The target is a putative pterin-4-alpha-carbinolamine dehydratase from Zhouia amylolytica, or possibly one domain of it, and the binder is a 122-residue nanobody.

Target sequence: MSILSEDLIKIKLQELEYWDYIDGALHTSLDFKSFRDAFAMMTRIAFEAEAQNHHPDWSNVYNNLSIKLFTHDAGGVTEKDIKMATSIENIIKGE

Starting nanobody: QVQLQESGGGLVQAGGSLRLSCAKSGRNVKIRAMGWFRQAPGKEREFVAAIRMFLGRTNYADSVKGRFTILRDKGMNTAYLQMNSLEPEDTAVYYCAAVNYVGVGIEDADFWGQGTQVTVSS

Computed backbone of the complex, before any changes:
């Protein structure tokens, strides 16, 4: 899996609402109205991550969920990261 | 509590310019997008412009494209609306809006300002 160029990453991110490209990785910081909503979203994302066999580096503090997507074996952002970011967007928008 | 404060409104001659500002105060929450709506007397509130605070992607109502520019200062959670070539039809109360929570669009924004009057005389 090849590392995507910054230009291509920026083009693909223009189609997404929640994701930014920072320091070589895809990042988002999501605020929910409650901890329950944040945890429920994490659960939905966890099932998707397992299905794709590609797992986020993430943290949750109360109603905030911070997610970083990066392909460790490649040392950069790959198509796997874009696919996961897109899937997470679809989960958010389906609510 | 989050509060949005508009400033920069006033009276201006047709063809003139104004720059509106909207600043966030109160609770330290991250704002994903900010935007401007306006409401003229006897009319419904209408969308004017919006900007994503991180990547700076903008969206405009057709009636203001080419004349208005929305800008942001992501470090200050501040949005600006540069209004050029103003027409009497731009007369309205201009409201700032901001979104924070997941799944909320700018038209149903989490936070709204109290409004600032813009009056364009002929």
């Amino acid at each position: 899996m090849s590392i995507l160029s910054e230009d291509l990453i920026k083009i693909k991110l223009q189609e997404l609402e929640y994701w930014d490209y920072i320091d070589g990785a895809l990042h988002t910081s999501l605020d929910f109205k409650s901890f329950r909503d944040a945890f429920a979203m994490m659960t939905r994302i966890a099932f998707e991550a397992e299905a794709q066999n590609h797992h986020p580096d993430w943290s949750n503090v109360y109603n905030n969920l911070s997610i970083k997507l990066f392909t460790h074996d490649a040392g950069g952002v790959t198509e796997k990261d874009i696919k996961m970011a897109t899937s997470i967007e679809n989960i958010i928008k389906g609510e | 509590q989050v509060q949005l404060q508009e400033s920069g409104g006033g009276l201006v001659q047709a063809g003139g310019s104004l720059r509106l500002s909207c600043a966030k105060s109160g609770r330290n929450v991250k704002i994903r997008a900010m935007g401007w709506f306006r409401q003229a007397p006897g009319k419904e509130r209408e969308f004017v412009a919006a900007i994503r605070m991180f990547l700076g992607r903008t969206n405009y109502a057709d009636s203001v494209k080419g004349r208005f520019t929305i800008l942001r200062d992501k470090g200050m959670n501040t949005a600006y609306l540069q209004m050029n070539s103003l027409e009497p039809e731009d007369t309205a109360v201009y409201y700032c809006a901001a979104v924070n929570y997941v799944g909320v669009g700018i038209e149903d924004a989490d936070f709204w300002g109290q409004g600032t009057q813009v009056t364009v005389s002929s």

The site on the target runs from a helix (L13 to E15) through a loop (L16 to W19) to D20, and takes in a strand (T28 to D31), the following F32 and K33, and nearby N64 and I92. Numbering is sequential along each chain, with no antibody scheme applied.

Every structure here is a computed model, and every binding outcome is a prediction drawn from those models. Each mutant is built on the best design so far, the incumbent, and compared with it.

For R32->F, L55->G and V102->G together, the model expects binding to fall sharply. In the starting design, R32 in CDR1 forms a salt bridge with the target's E17 and rests on Y18, while L55 in CDR2 only grazes the target. V102 in CDR3 sits against the target's L30, F32 and I92 and shares a backbone hydrogen bond with D31. The mutant has no reliable pose. Losing a charge pair and a hydrophobic contact could both matter, but their effects can't be separated.

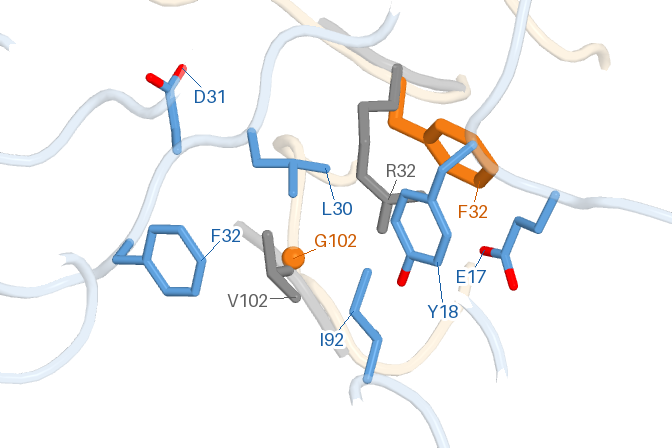
V102->G and R32->F laid onto the earlier pose near the target's E17, Y18, L30, F32 and I92, with old side chains gray, new ones orange and target residues blue. In every panel, a dashed line is a polar contact in that particular model; the text counts only contacts that most of the models share.

L55->F is a probable wash for binding. The larger ring reaches the target's L13 and D20, where leucine merely brushed W19 and D20. The extra contact brings no apparent benefit, so the starting design stays.

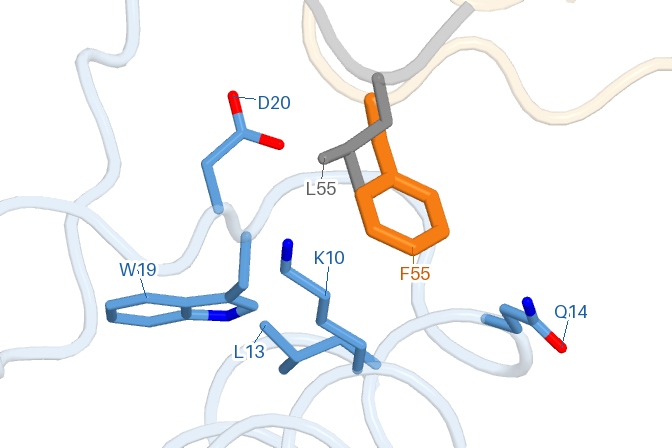
L55->F beside the target's L13, W19 and D20.

Versus the incumbent, the mutant with R32->G, R52->Y and Y101->W is probably a far weaker binder. It removes two arginines that engage the target's E17: R32 through its salt bridge, and R52 in CDR2 through packing and a hydrogen bond to the backbone. It also enlarges the CDR3 ring that lies on the target's D31, F32 and K33. The model cannot place this mutant with confidence, and no single mutation can be blamed.

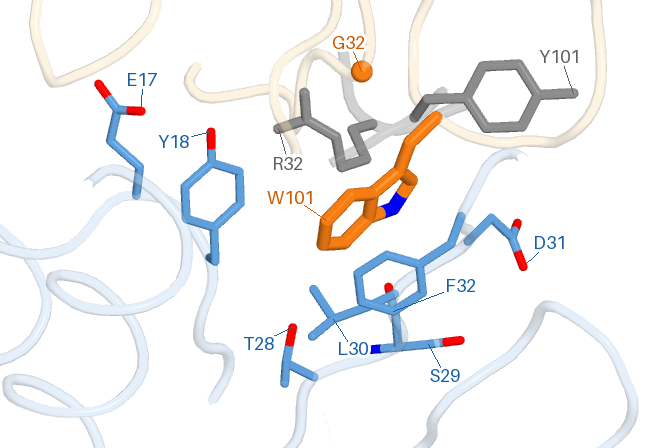
Y101->W and R32->G with the target's E17, Y18, D31 and F32.

With R52->W, L55->G and V102->Y, binding is expected to drop steeply. R52's hydrogen-bonding group gives way to a bulky ring, position 55 loses its side chain, and a much larger residue replaces the valine facing the target's L30, F32 and I92. Crowding is a plausible cause, though there is no dependable pose to check it against.

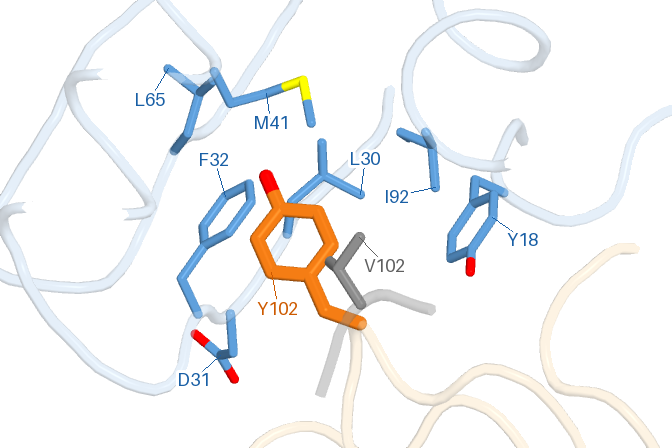
V102->Y laid onto the earlier pose among the target's L30, D31, F32 and I92.

R52->K alone probably makes no difference to binding. Lysine keeps the charge but drops arginine's contacts with the target's E17, and the pose shifts. The binder's F54 now touches E17, while R32 loses its salt bridge and CDR3 loses contacts with the target's Y18 and D31. These particular contacts seem negotiable, but the incumbent stays.

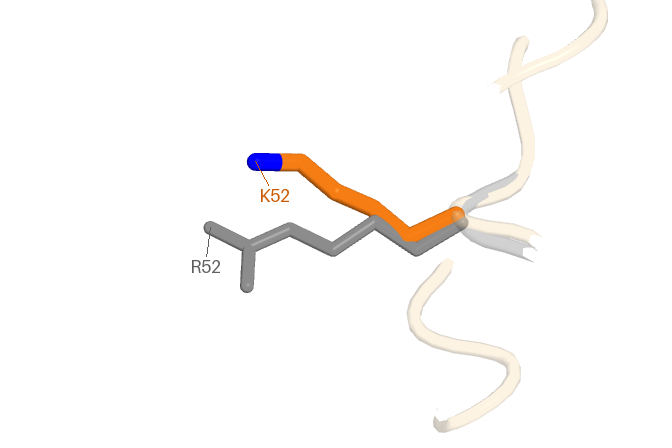
R52->K with the old binder laid onto the new pose, where no target residue is close enough to be drawn.

Compared with the incumbent, Y101->W is probably the weaker binder. Tyrosine lies along the target's D31, F32 and K33, whereas the tryptophan mutant has no trustworthy pose. The double ring may be too broad for this spot.

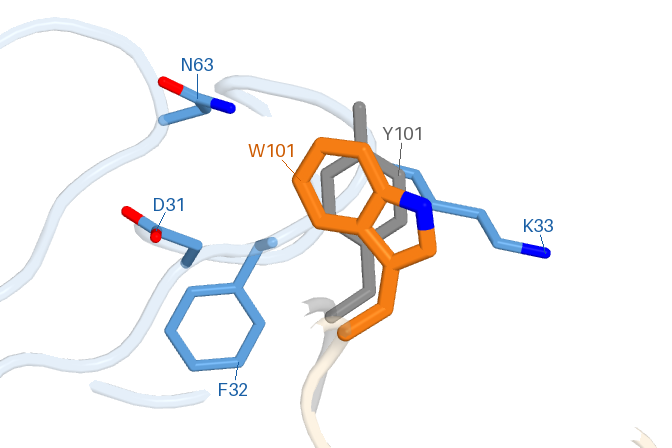
Y101->W near the target's D31, F32 and K33.

For L55->N, the model expects binding to rise, and this mutant becomes the incumbent. Leucine hardly touched the target's W19 and D20, and asparagine makes no lasting contact at all, but the pose moves. The binder's R32 gains a hydrogen bond to the target's Y18, and F54 leaves D20 for E15 and L16. R52 stops packing on the target's E17, and R57 loses its hydrogen bond to the Q14 backbone. A small polar residue may suit this exposed part of CDR2, so the benefit is presumably indirect.

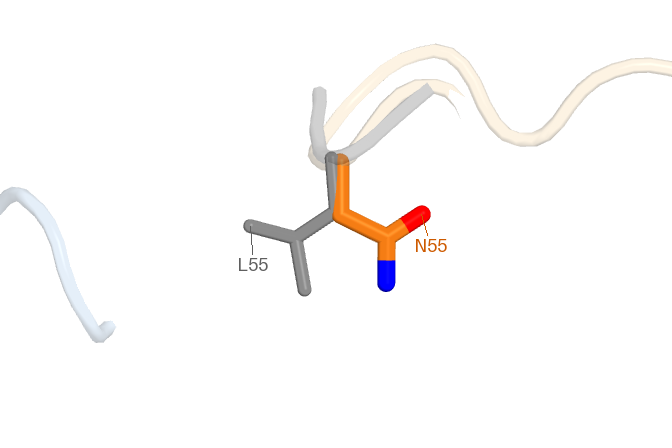
L55->N with the old binder laid onto the new pose, with no target residue near enough to draw.

R32->Y, V102->A and G103->V together are a probable major impairment to binding. R32 had been resting on the target's Y18 and hydrogen bonding to it. Alanine offers less surface than valine to the target's L30, F32 and I92, and a branched residue at 103 could restrict CDR3, even though the glycine has no persistent contact. No convincing pose emerges to tell these effects apart.

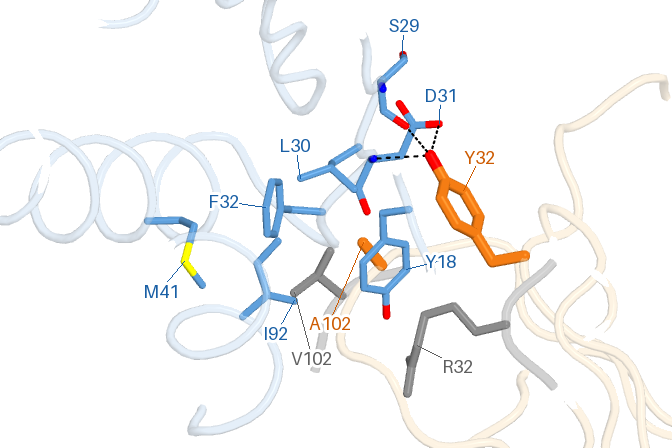
V102->A and R32->Y with the target's Y18, L30, F32 and I92.

Next to the incumbent, Y101->R is probably an equally good binder. Arginine still lies on the target's D31 and F32 but no longer on K33, and the binder's R32 loses its hydrogen bond to Y18. Position 101 apparently does not need a ring. Tyrosine stays.

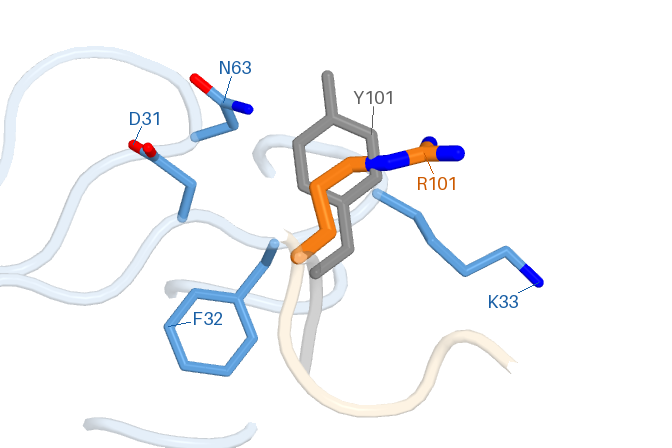
Y101->R beside the target's D31, F32 and K33.

For Y101->F, the model expects binding to hold. Phenylalanine covers the same target residues as tyrosine, D31, F32 and K33, which suggests that the hydroxyl contributes little. The incumbent is unchanged.

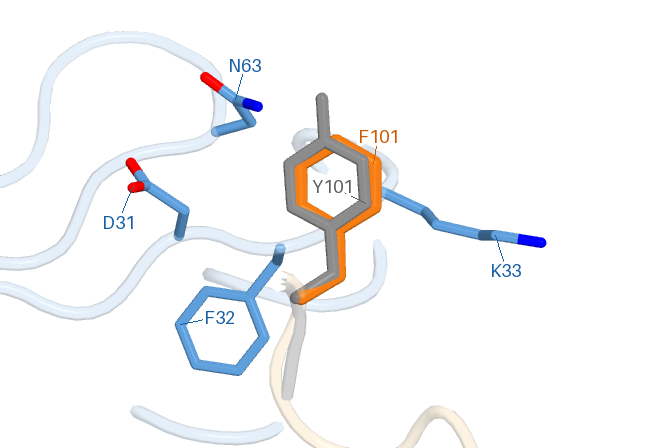
Y101->F beside the target's D31, F32 and K33.

V102->D is a probable heavy loss for binding, and the model settles on no clear pose. Valine fits against the target's hydrophobic L30, F32 and I92. Aspartate is similar in size, but burying its charge there would mean shedding water with little in return, close to the target's acidic D31.

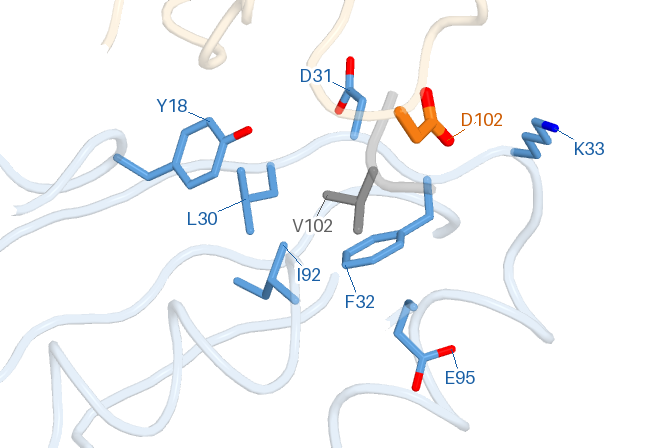
V102->D with the target's L30, D31, F32 and I92.

Versus the incumbent, the mutant with K30->I, F54->K and Y101->Q is probably the stronger binder, and all three mutations carry forward. In CDR1, K30 had touched the target's Y18 and hydrogen bonded to the E17 backbone. In the shifted pose, I30 packs against the target's Y18, D20, T28 and S29 and pairs backbone to backbone with S29, as a neighboring strand would.

In CDR2, K54 trades phenylalanine's packing along the target's Q14 to E17 for a salt bridge with D20 and a hydrogen bond to the W19 backbone. Q101 keeps tyrosine's partners. The binder's N100 gains contacts with the target's S29 and L30, and R32 picks up packing on E17 while losing its hydrogen bond to Y18. The credit belongs to the three mutations as a set.

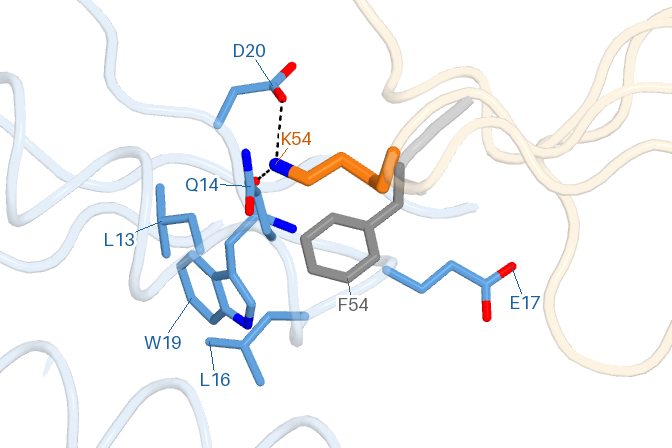
F54->K with the old binder laid onto the new pose, near the target's Q14, E17, W19 and D20.

With V29->Q, R32->H and Q101->Y, binding is expected to fall. In CDR1, V29 had skimmed the target's S29 and N64, and glutamine finds no regular partner. H32 still touches the target's Y18 but gives up arginine's salt bridge with E17, while Y101 meets the same residues as glutamine. As the pose shifts, the binder's R27 loses a salt bridge with the target's D31, and I30 pulls away from D20 and T28. A loosened CDR1 is a reasonable explanation, though no mutation is isolated.

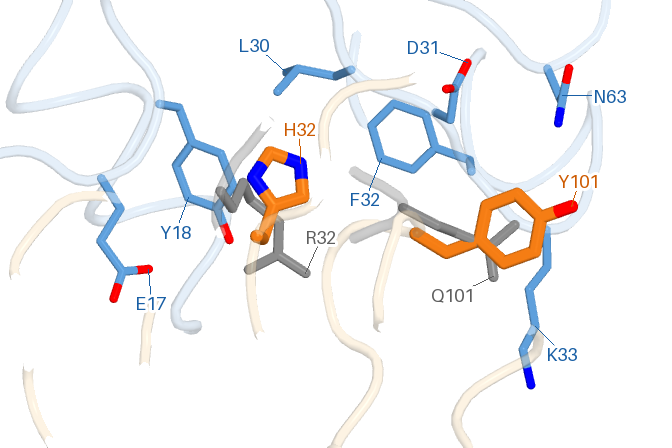
Q101->Y and R32->H with the target's E17, Y18, D31, F32 and K33.

I30->F is a probable setback for binding. The ring keeps the backbone bond to the target's S29 and the packing on Y18 and D20, and it reaches E17, W19 and L30 in place of T28 and S29. The binder's K54 gains a hydrogen bond to the target's L13 backbone, while R32 stops packing on E17. The contacts don't clearly explain the loss, although compact isoleucine may simply fit better.

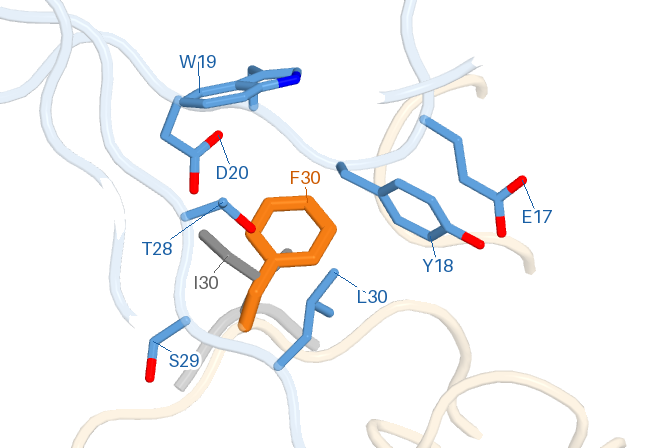
I30->F among the target's Y18, W19, D20, S29 and L30.

Set against the incumbent, K54->H is probably a much stronger binder, and it takes over. Histidine gives up lysine's bonds to the target's W19 and D20 and lies along E15, L16 and E17. The binder's framework residue K74 then supplies both the hydrogen bond to the W19 backbone and the salt bridge with D20. I30 no longer packs on the target's S29 but keeps its backbone bond. The gain plausibly comes from covering two patches at once, one with a polar ring and one with a lysine the nanobody already had.

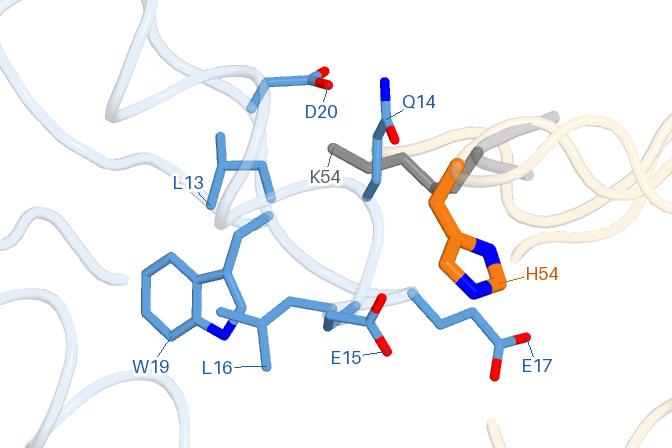
K54->H with the target's E15, L16, E17, W19 and D20.

For V102->K, the model expects binding to fall a long way, and it finds no credible pose. A long, charged side chain replaces the valine that nestles against the target's L30, F32 and I92. With both charges now faring badly, the likely reason is that this patch needs a nonpolar partner.

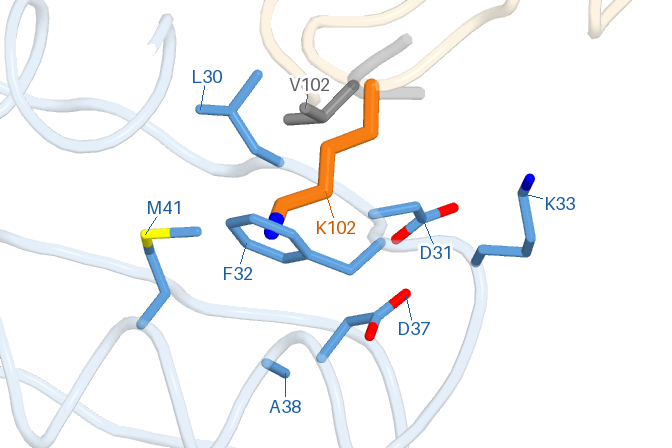
V102->K laid onto the earlier pose near the target's L30, D31 and F32.

N100->S is a probable severe impairment to binding. This CDR3 asparagine hydrogen bonds to the target's backbone at S29 and D31. Serine makes only glancing contact with D31, and the binder's Q101 loses its packing there too. An amide can both donate and accept hydrogen bonds along an exposed strand, and serine is presumably too short to do the same job.

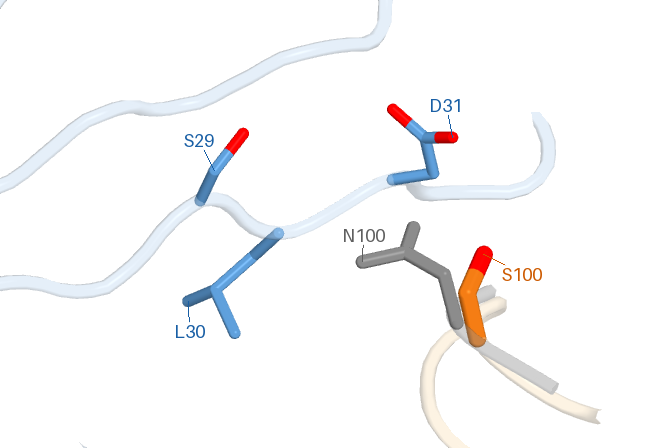
N100->S beside the target's S29, L30 and D31.

Versus the incumbent, I30->P is probably a far weaker binder. Isoleucine now packs on the target's Y18, W19, D20 and L30 and shares a backbone hydrogen bond with S29. Proline has no backbone NH to donate and constrains the loop, so it may disrupt that pairing, though the pose is too uncertain to show it.

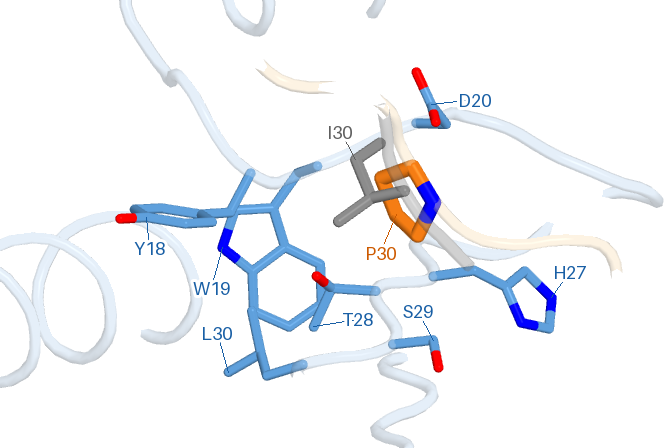
I30->P with the target's Y18, W19, D20, S29 and L30.

The best design overall is the K54->H mutant. Relative to the start it carries K30->I, F54->H, L55->N and Y101->Q, and it is predicted to bind far better, with a confidently modeled interface.

Final nanobody: QVQLQESGGGLVQAGGSLRLSCAKSGRNVIIRAMGWFRQAPGKEREFVAAIRMHNGRTNYADSVKGRFTILRDKGMNTAYLQMNSLEPEDTAVYYCAAVNQVGVGIEDADFWGQGTQVTVSS

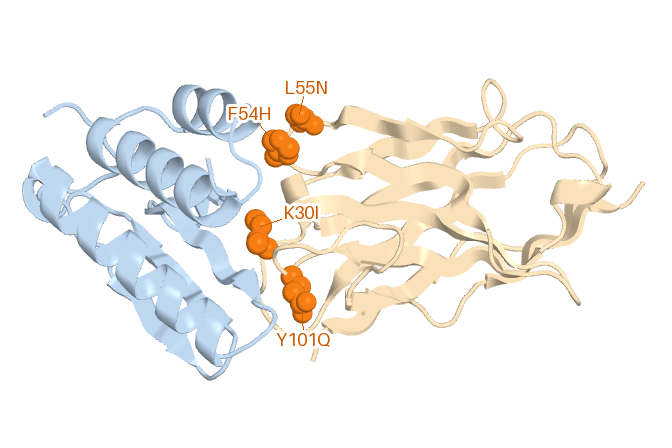
The whole final complex, with the target pale blue, the binder pale orange and the side chains that differ from the start as orange spheres.

For this target, the predictions favor a binder that pairs with the backbone of the S29 to D31 strand and covers the hydrophobic surface on either side. That means a compact nonpolar residue at binder position 102, valine here, against the target's L30, F32 and I92. It also means asparagine at 100 to reach the strand's backbone, and isoleucine at 30 to pack on Y18 and W19 while bonding to S29.

Around that core, the modeled interface meets the target's acidic residues with positive charges: the binder's R32 and R52 at E17, K74 at D20 and R27 at D31. Only R52 was changed alone, and lysine served equally well at that stage. In CDR2, the predictions prefer histidine to lysine at 54, along the target's E15 to E17, and asparagine to leucine at 55. Position 101 is more forgiving, with tyrosine, phenylalanine and arginine alike and glutamine in the best design.

They argue against either charge at 102, serine at 100, proline or phenylalanine at 30, and tryptophan at 101. Replacing R32 also looks risky, although it was only ever changed alongside other positions.